What does the helical face of a Treponema DUF3791 protein ask of a minibinder?

The target is a DUF3791 domain-containing protein from Treponema, and the binder is a 94-residue minibinder. The chemical problem is a mixed surface. The target's contact face is mostly helical, with greasy side chains (methionine, phenylalanine, leucine, isoleucine) set among small polar ones (serine, threonine) and a couple of positively charged arginines. A binder has to cover the greasy parts with side chains of the right size while still giving the polar parts something to bond with.

No binding was measured here: the structures, and every gain or loss described below, come out of computation.

Target sequence: MNESMQITFMQLRIIRMFAQKMNNSISQAASLLYENGALNFIRQCFDSLHLEGDEGVYEDVERFLNAKGVTVNA
Starting binder sequence: PSKAQIAVSQIKNLMKLTKKYSDLMSEKDVKAVMKVAKKKLKEAEALKEEETEESGEEALELAKDVAKPLLAALLAKNGGEVPFEVIKALAEVL

In silico complex, binder last:
Amino acid sequence: MNESMQITFMQLRIIRMFAQKMNNSISQAASLLYENGALNFIRQCFDSLHLEGDEGVYEDVERFLNAKGVTVNA
Amino acid sequence: PSKAQIAVSQIKNLMKLTKKYSDLMSEKDVKAVMKVAKKKLKEAEALKEEETEESGEEALELAKDVAKPLLAALLAKNGGEVPFEVIKALAEVL
């Protein structure tokens, strides 16, 4: 599986994790992450992020969003 | 809606997106994705008629069989970038 596909699958898994934890639809979570640059953050930091487990990646993305002033817990 | 109906709707949406973003994929890949999608749509419609939990789960797997080659086609030509509309659809399916 090439790197671009791995990046995309990570983005999809993280979208689903955010939807689940925020109790939002998949579409709402996807839009939130996209609009706030989190999907691009995953792409740009993939070399580091793919060395973590999914929960670690989720926490890094959450930290990224929090630094931008985005509250992810409702 | 039943799982089988969800799968049918997902496959139809993936076909719509394949056509919408056809200029981001090779002509060969568009044709291959559409061929797989049409076959899987027929199978999912048939599973919808069975109305069992097993047939519903099987139908959802058919949608994944369309989503994966669509993703591969976009990544092969478009510099590894996938349109956000496709990302949303893939997140629902995969």

In the starting model, two binder helices do most of the work. On helix 3, L71 packs against target M5, T8 and F9, and L75 packs against target S4 and M5. On helix 4, F84 sits against target A30, Y34 and L39, L90 against L12, K88 against A30, and E92 against I26. Near the chain end, L94 touches target F9 and L12, and its backbone hydrogen-bonds to R16. In the loop between the helices, the backbone of G80 bonds to R43. Each round below changes the running best, which at first is this starting design.

1. Round 1 is L75→K, on binder helix 3. The mutation is predicted to be beneficial, so it becomes the running best. The old leucine only packs against target S4 and M5. The new lysine keeps that packing and adds hydrogen bonds to the side chains of S4 and T8 and to the backbone of S4. A likely reason is that a long, charged side chain can satisfy polar groups that leucine has to leave unpaired.

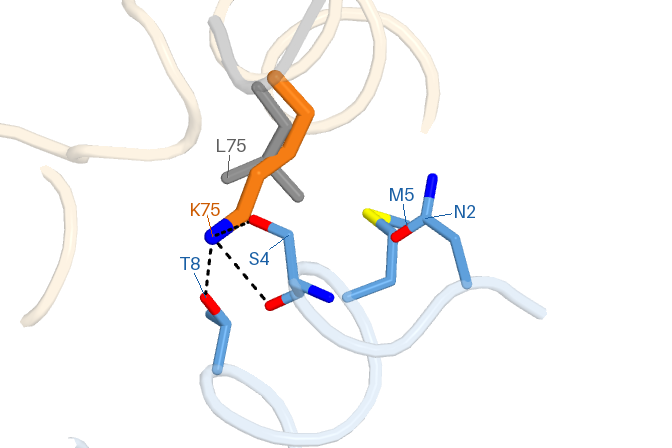
L75→K in close-up, with the old side chain in gray, the new one in orange and target residues N2, S4, M5 and T8 in blue. In every panel, a dashed line is a polar contact in that particular model; the discussion ignores those that don't recur across predictions.

2. Round 2 is L90→Y, on helix 4. It is predicted to be strongly deleterious, and the running best keeps L90. That leucine packs against target L12. With tyrosine in its place, the model no longer settles on a trustworthy arrangement of the two proteins, so there are no new contacts to interpret. The larger, partly polar ring probably suits a spot beside a leucine poorly.

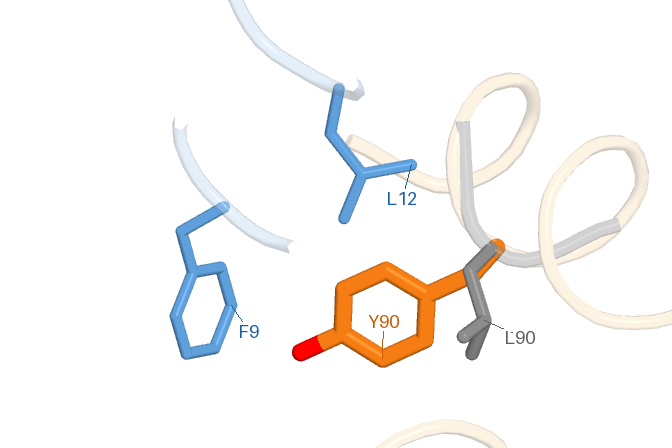
L90→Y in close-up, with target residues F9 and L12.

3. Round 3 is E81→I, in the loop between helices 3 and 4. The calculation disfavors it, and E81 stays. The glutamate makes no steady contact with the target, and the isoleucine manages only a marginal touch on target R43. Swapping a negative charge for a greasy side chain near a positive arginine may be the cost, though the contacts alone don't prove it.

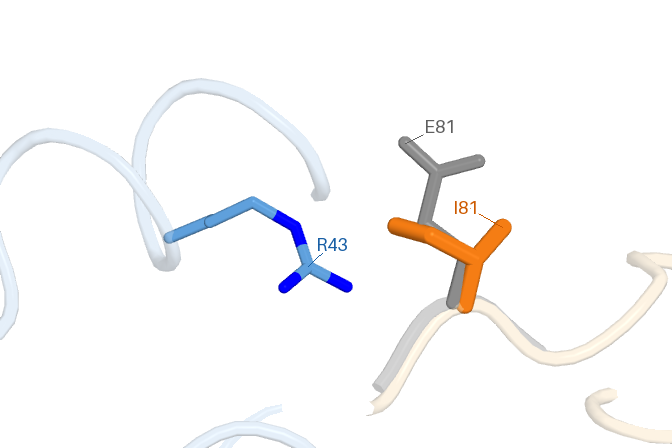
E81→I in close-up, with target residue R43.

4. Round 4 returns to position 90 with L90→I. It is expected to reduce affinity by a large margin, so leucine remains in the running best. The isoleucine still packs against target L12, just as leucine does. The visible loss is next door, where binder L94 gives up its packing on target F9 and L12. Isoleucine is as greasy as leucine but branches differently, so side-chain shape seems to matter here as well as greasiness.

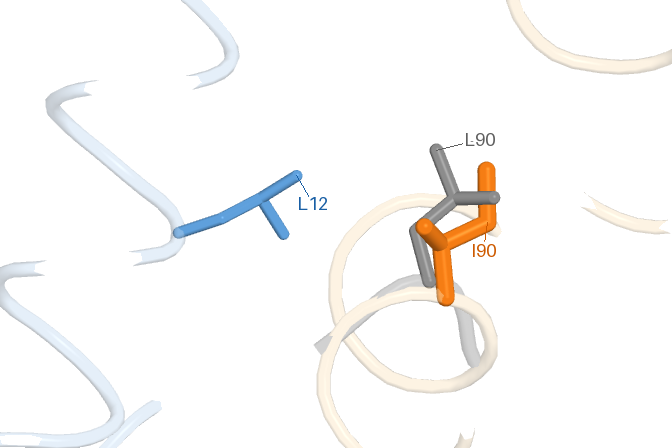
L90→I in close-up, with target residue L12.

5. Round 5 is F84→Y, at the start of helix 4. It is predicted to bind far more weakly, and F84 is retained. In the running best, the phenylalanine packs against target A30, S31, Y34 and L39. The tyrosine gains hydrogen bonds to both the side chain and the backbone of S31 but loses its packing on L39. One inference is that placing a polar hydroxyl in a largely greasy contact costs more than the new bonds repay.

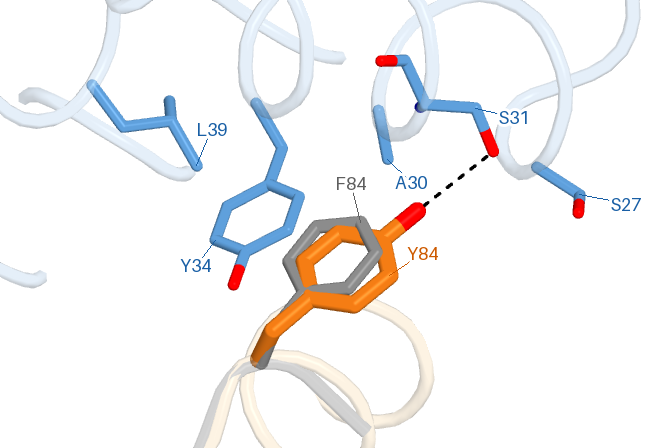
F84→Y in close-up, with target residues S27, A30, S31, Y34 and L39.

6. Round 6 is K75→Y, at the position changed in round 1. The prediction is strongly deleterious, and the lysine stays. Tyrosine packs on target S4, M5 and T8 and bonds to T8, but the lysine's hydrogen bonds to S4 are gone. Other contacts shift too: the backbone of G79 gains a bond to S4, while L71 loses T8, F84 loses S31 and L94 loses F9. The bulky ring seems to be a poor replacement for a slim, charged chain, even though it touches plenty of the target.

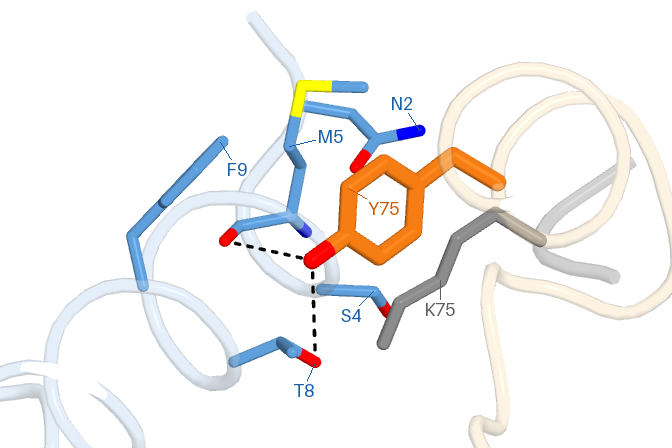
K75→Y in close-up, with target residues N2, S4, M5, T8 and F9.

7. Round 7 is I87→F, in the middle of helix 4. It is heavily disfavored by the calculation, and I87 is kept. The isoleucine only grazes target T8, Q11, L12, I15 and L39. The phenylalanine packs more firmly on four of these, Q11, L12, I15 and L39, while neighboring K88 loses its contact with A30. More contact therefore comes with a much worse prediction. The larger ring may be crowding the interface, but the contact list does not settle the matter.

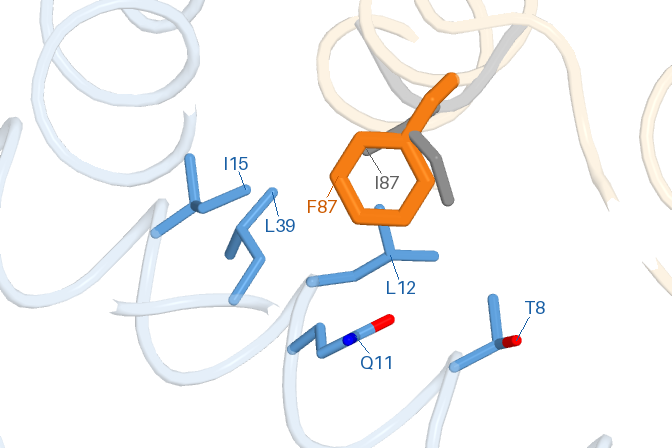
I87→F in close-up, with target residues T8, Q11, L12, I15 and L39.

8. Round 8 is A91→E, near the end of helix 4. It is predicted to diminish binding severely, so the alanine remains. In the running best, the backbone of A91 hydrogen-bonds to target R16. With glutamate, no reliable placement of the binder on the target emerges. The simplest inference is size: a much longer side chain has been put where a very small one fitted.

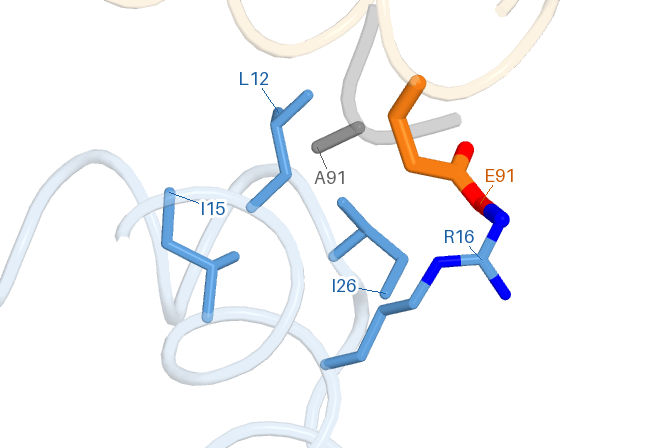
A91→E in close-up, with target residues L12, I15, R16 and I26.

9. Round 9 is L71→Y, on helix 3. It is predicted to be strongly deleterious, and L71 stays in the running best. The leucine packs against target M5, T8 and F9, a mostly greasy patch. The tyrosine version gives no dependable bound model, so its contacts can't be read. A ring this large, carrying a polar group, is probably a bad match for the space leucine fills.

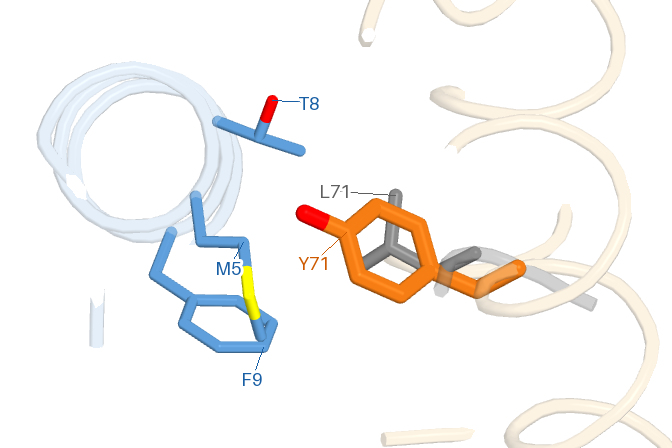
L71→Y in close-up, with target residues M5, T8 and F9.

10. Round 10 is Y21→F, on binder helix 1, away from the target. It is predicted to boost binding and joins L75→K in the running best. Neither the tyrosine nor the phenylalanine makes steady contact with the target, so any effect must be indirect. Elsewhere, A91 gains packing on target I15, while K75 loses its packing on S4 and M5 and L94 loses F9. That is a mixed balance, and the contacts do not explain the improvement.

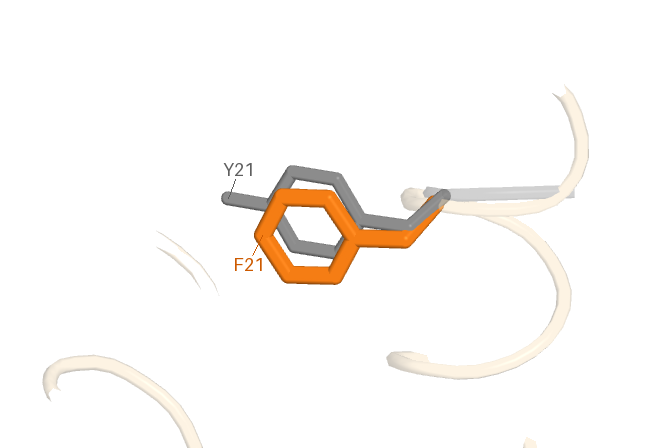
Y21→F in close-up, with the old binder laid onto the new pose and no target residue close enough to be drawn.

11. Round 11 is F84→Y again, now tested with F21 in place. The mutation is still expected to reduce affinity, and F84 is kept. This time the tyrosine holds on to A30, Y34 and L39, and it again bonds to the side chain and backbone of S31, though its packing on S31 is lost. Since L39 is retained here, losing that contact can't be the whole story of round 5. The added polarity remains a plausible reason in both backgrounds.

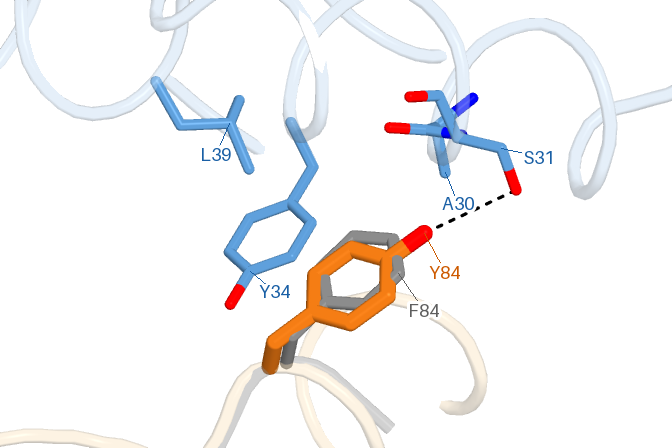
F84→Y in close-up, in the background carrying F21, with target residues A30, S31, Y34 and L39.

12. Round 12 is A91→G, on helix 4. The calculation disfavors it, and A91 stays. The alanine packs on target I15 while its backbone bonds to R16. Glycine keeps the backbone bond but, with no side chain, loses the packing on I15. Taken with round 8, this suggests that the position wants a side chain that is small but not absent.

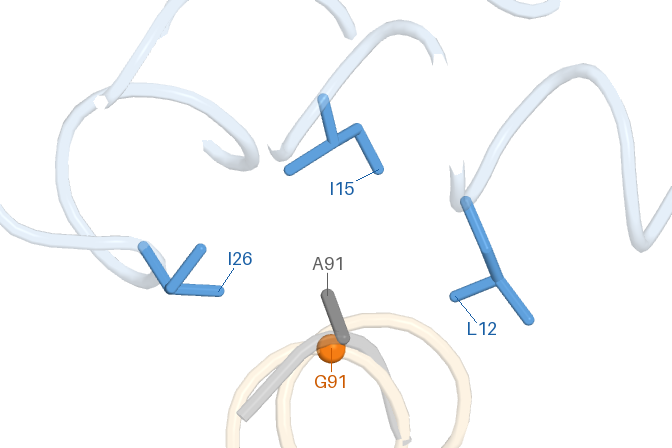
A91→G in close-up, with target residues L12, I15 and I26.

13. Round 13 is L71→S, on helix 3. It is predicted to bind much more weakly, and the leucine is retained. Where leucine covers target M5, T8 and F9, serine makes only a faint contact with M5. A short polar side chain probably can't fill this greasy patch.

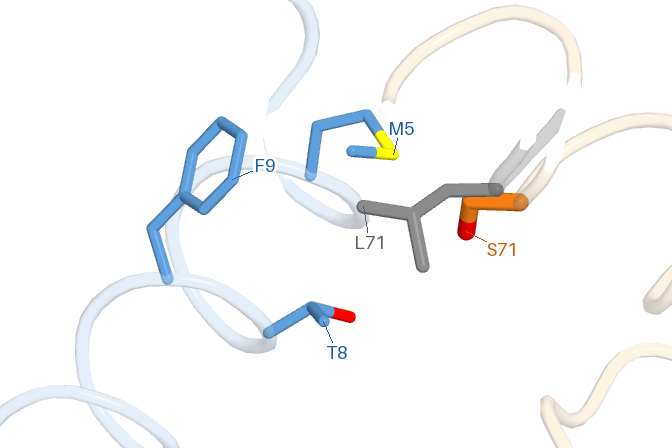
L71→S in close-up, with target residues M5, T8 and F9.

14. Round 14 is L60→E, on a part of helix 3 that does not reach the target. It comes out as roughly neutral, so the running best keeps L60. Neither the leucine nor the glutamate has a steady target contact, which fits the lack of a clear effect.

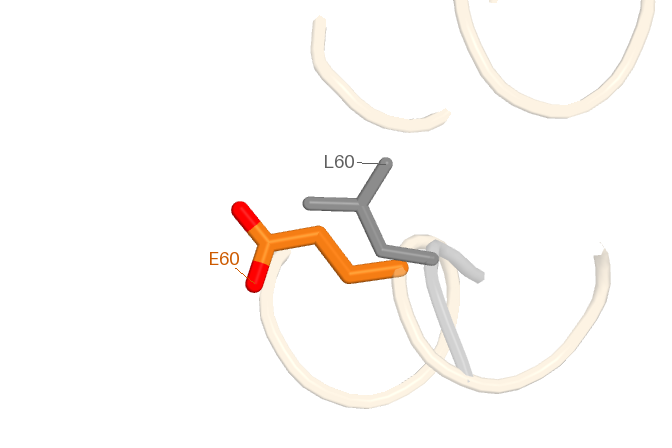
L60→E in close-up, with no target residue close enough to be drawn.

15. Round 15 is L71→I, on helix 3. This one is predicted to enhance affinity, and it joins L75→K and Y21→F in the running best. The isoleucine packs on the same three target residues as the leucine: M5, T8 and F9. The contact list therefore can't say why it does better. A subtle difference in fit between two equally greasy side chains is the most that can be inferred.

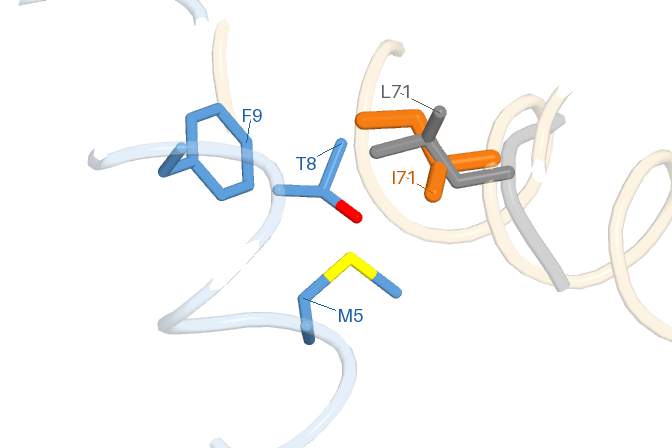
L71→I in close-up, with target residues M5, T8 and F9.

16. Round 16 is I71→V, at the same position. It is predicted to be about neutral, so isoleucine stays. Valine still packs on target M5, T8 and F9, though nearby K68 loses its packing on M5. Valine is slightly smaller but just as greasy and also branched, which fits a result so close to level.

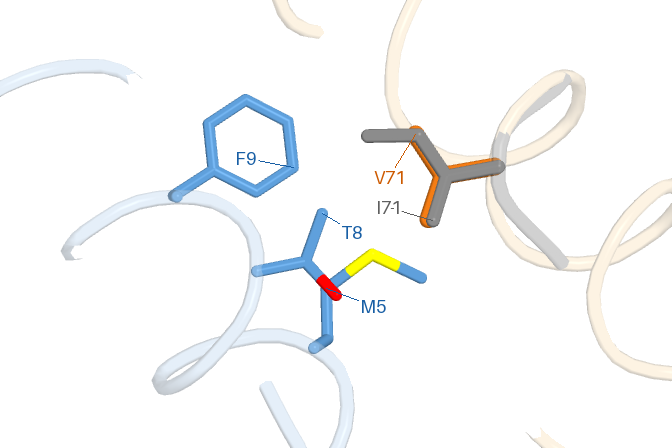
I71→V in close-up, with target residues M5, T8 and F9.

The overall best is therefore the design from round 15, which carries Y21→F, L71→I and L75→K. It is predicted to bind far more tightly than the starting design, and its modelled interface is a confident one.

Final binder sequence: PSKAQIAVSQIKNLMKLTKKFSDLMSEKDVKAVMKVAKKKLKEAEALKEEETEESGEEALELAKDVAKPLIAALKAKNGGEVPFEVIKALAEVL

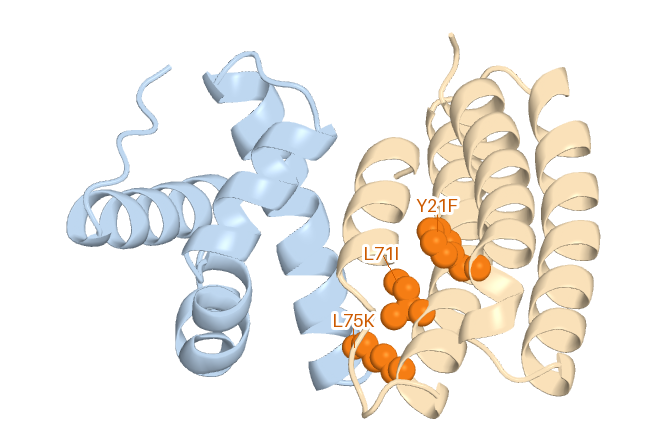
The whole final complex, with the target in pale blue, the binder in pale orange and the changed side chains F21, I71 and K75 as orange spheres.

What does this target want from a binder? On helix 3, the predictions favor a mid-sized, greasy side chain at position 71 to cover target M5, T8 and F9. Isoleucine comes out ahead of leucine, valine is about level with isoleucine, and serine and tyrosine fare badly. At position 75, they favor a lysine that can hydrogen-bond with S4 and T8 over either leucine or tyrosine.

On helix 4, position 84 wants the plain aromatic ring of phenylalanine against A30, S31, Y34 and L39; tyrosine loses in both backgrounds, despite its extra hydrogen bonds. Position 90 wants leucine against L12, since neither isoleucine nor tyrosine replaces it. Position 91 wants alanine, small enough to fit and large enough to touch I15, with its backbone bonded to R16. Position 87 is better left as isoleucine than enlarged to phenylalanine.

The things to avoid are extra bulk, misplaced polarity and counting contacts as if they were affinity. Tyrosine is disfavored at all four interface positions where it appears, and rounds 5, 6 and 7 all gain contacts or hydrogen bonds while the prediction gets worse. Y21→F is a reminder that a residue far from the target can matter too, for reasons these models leave open.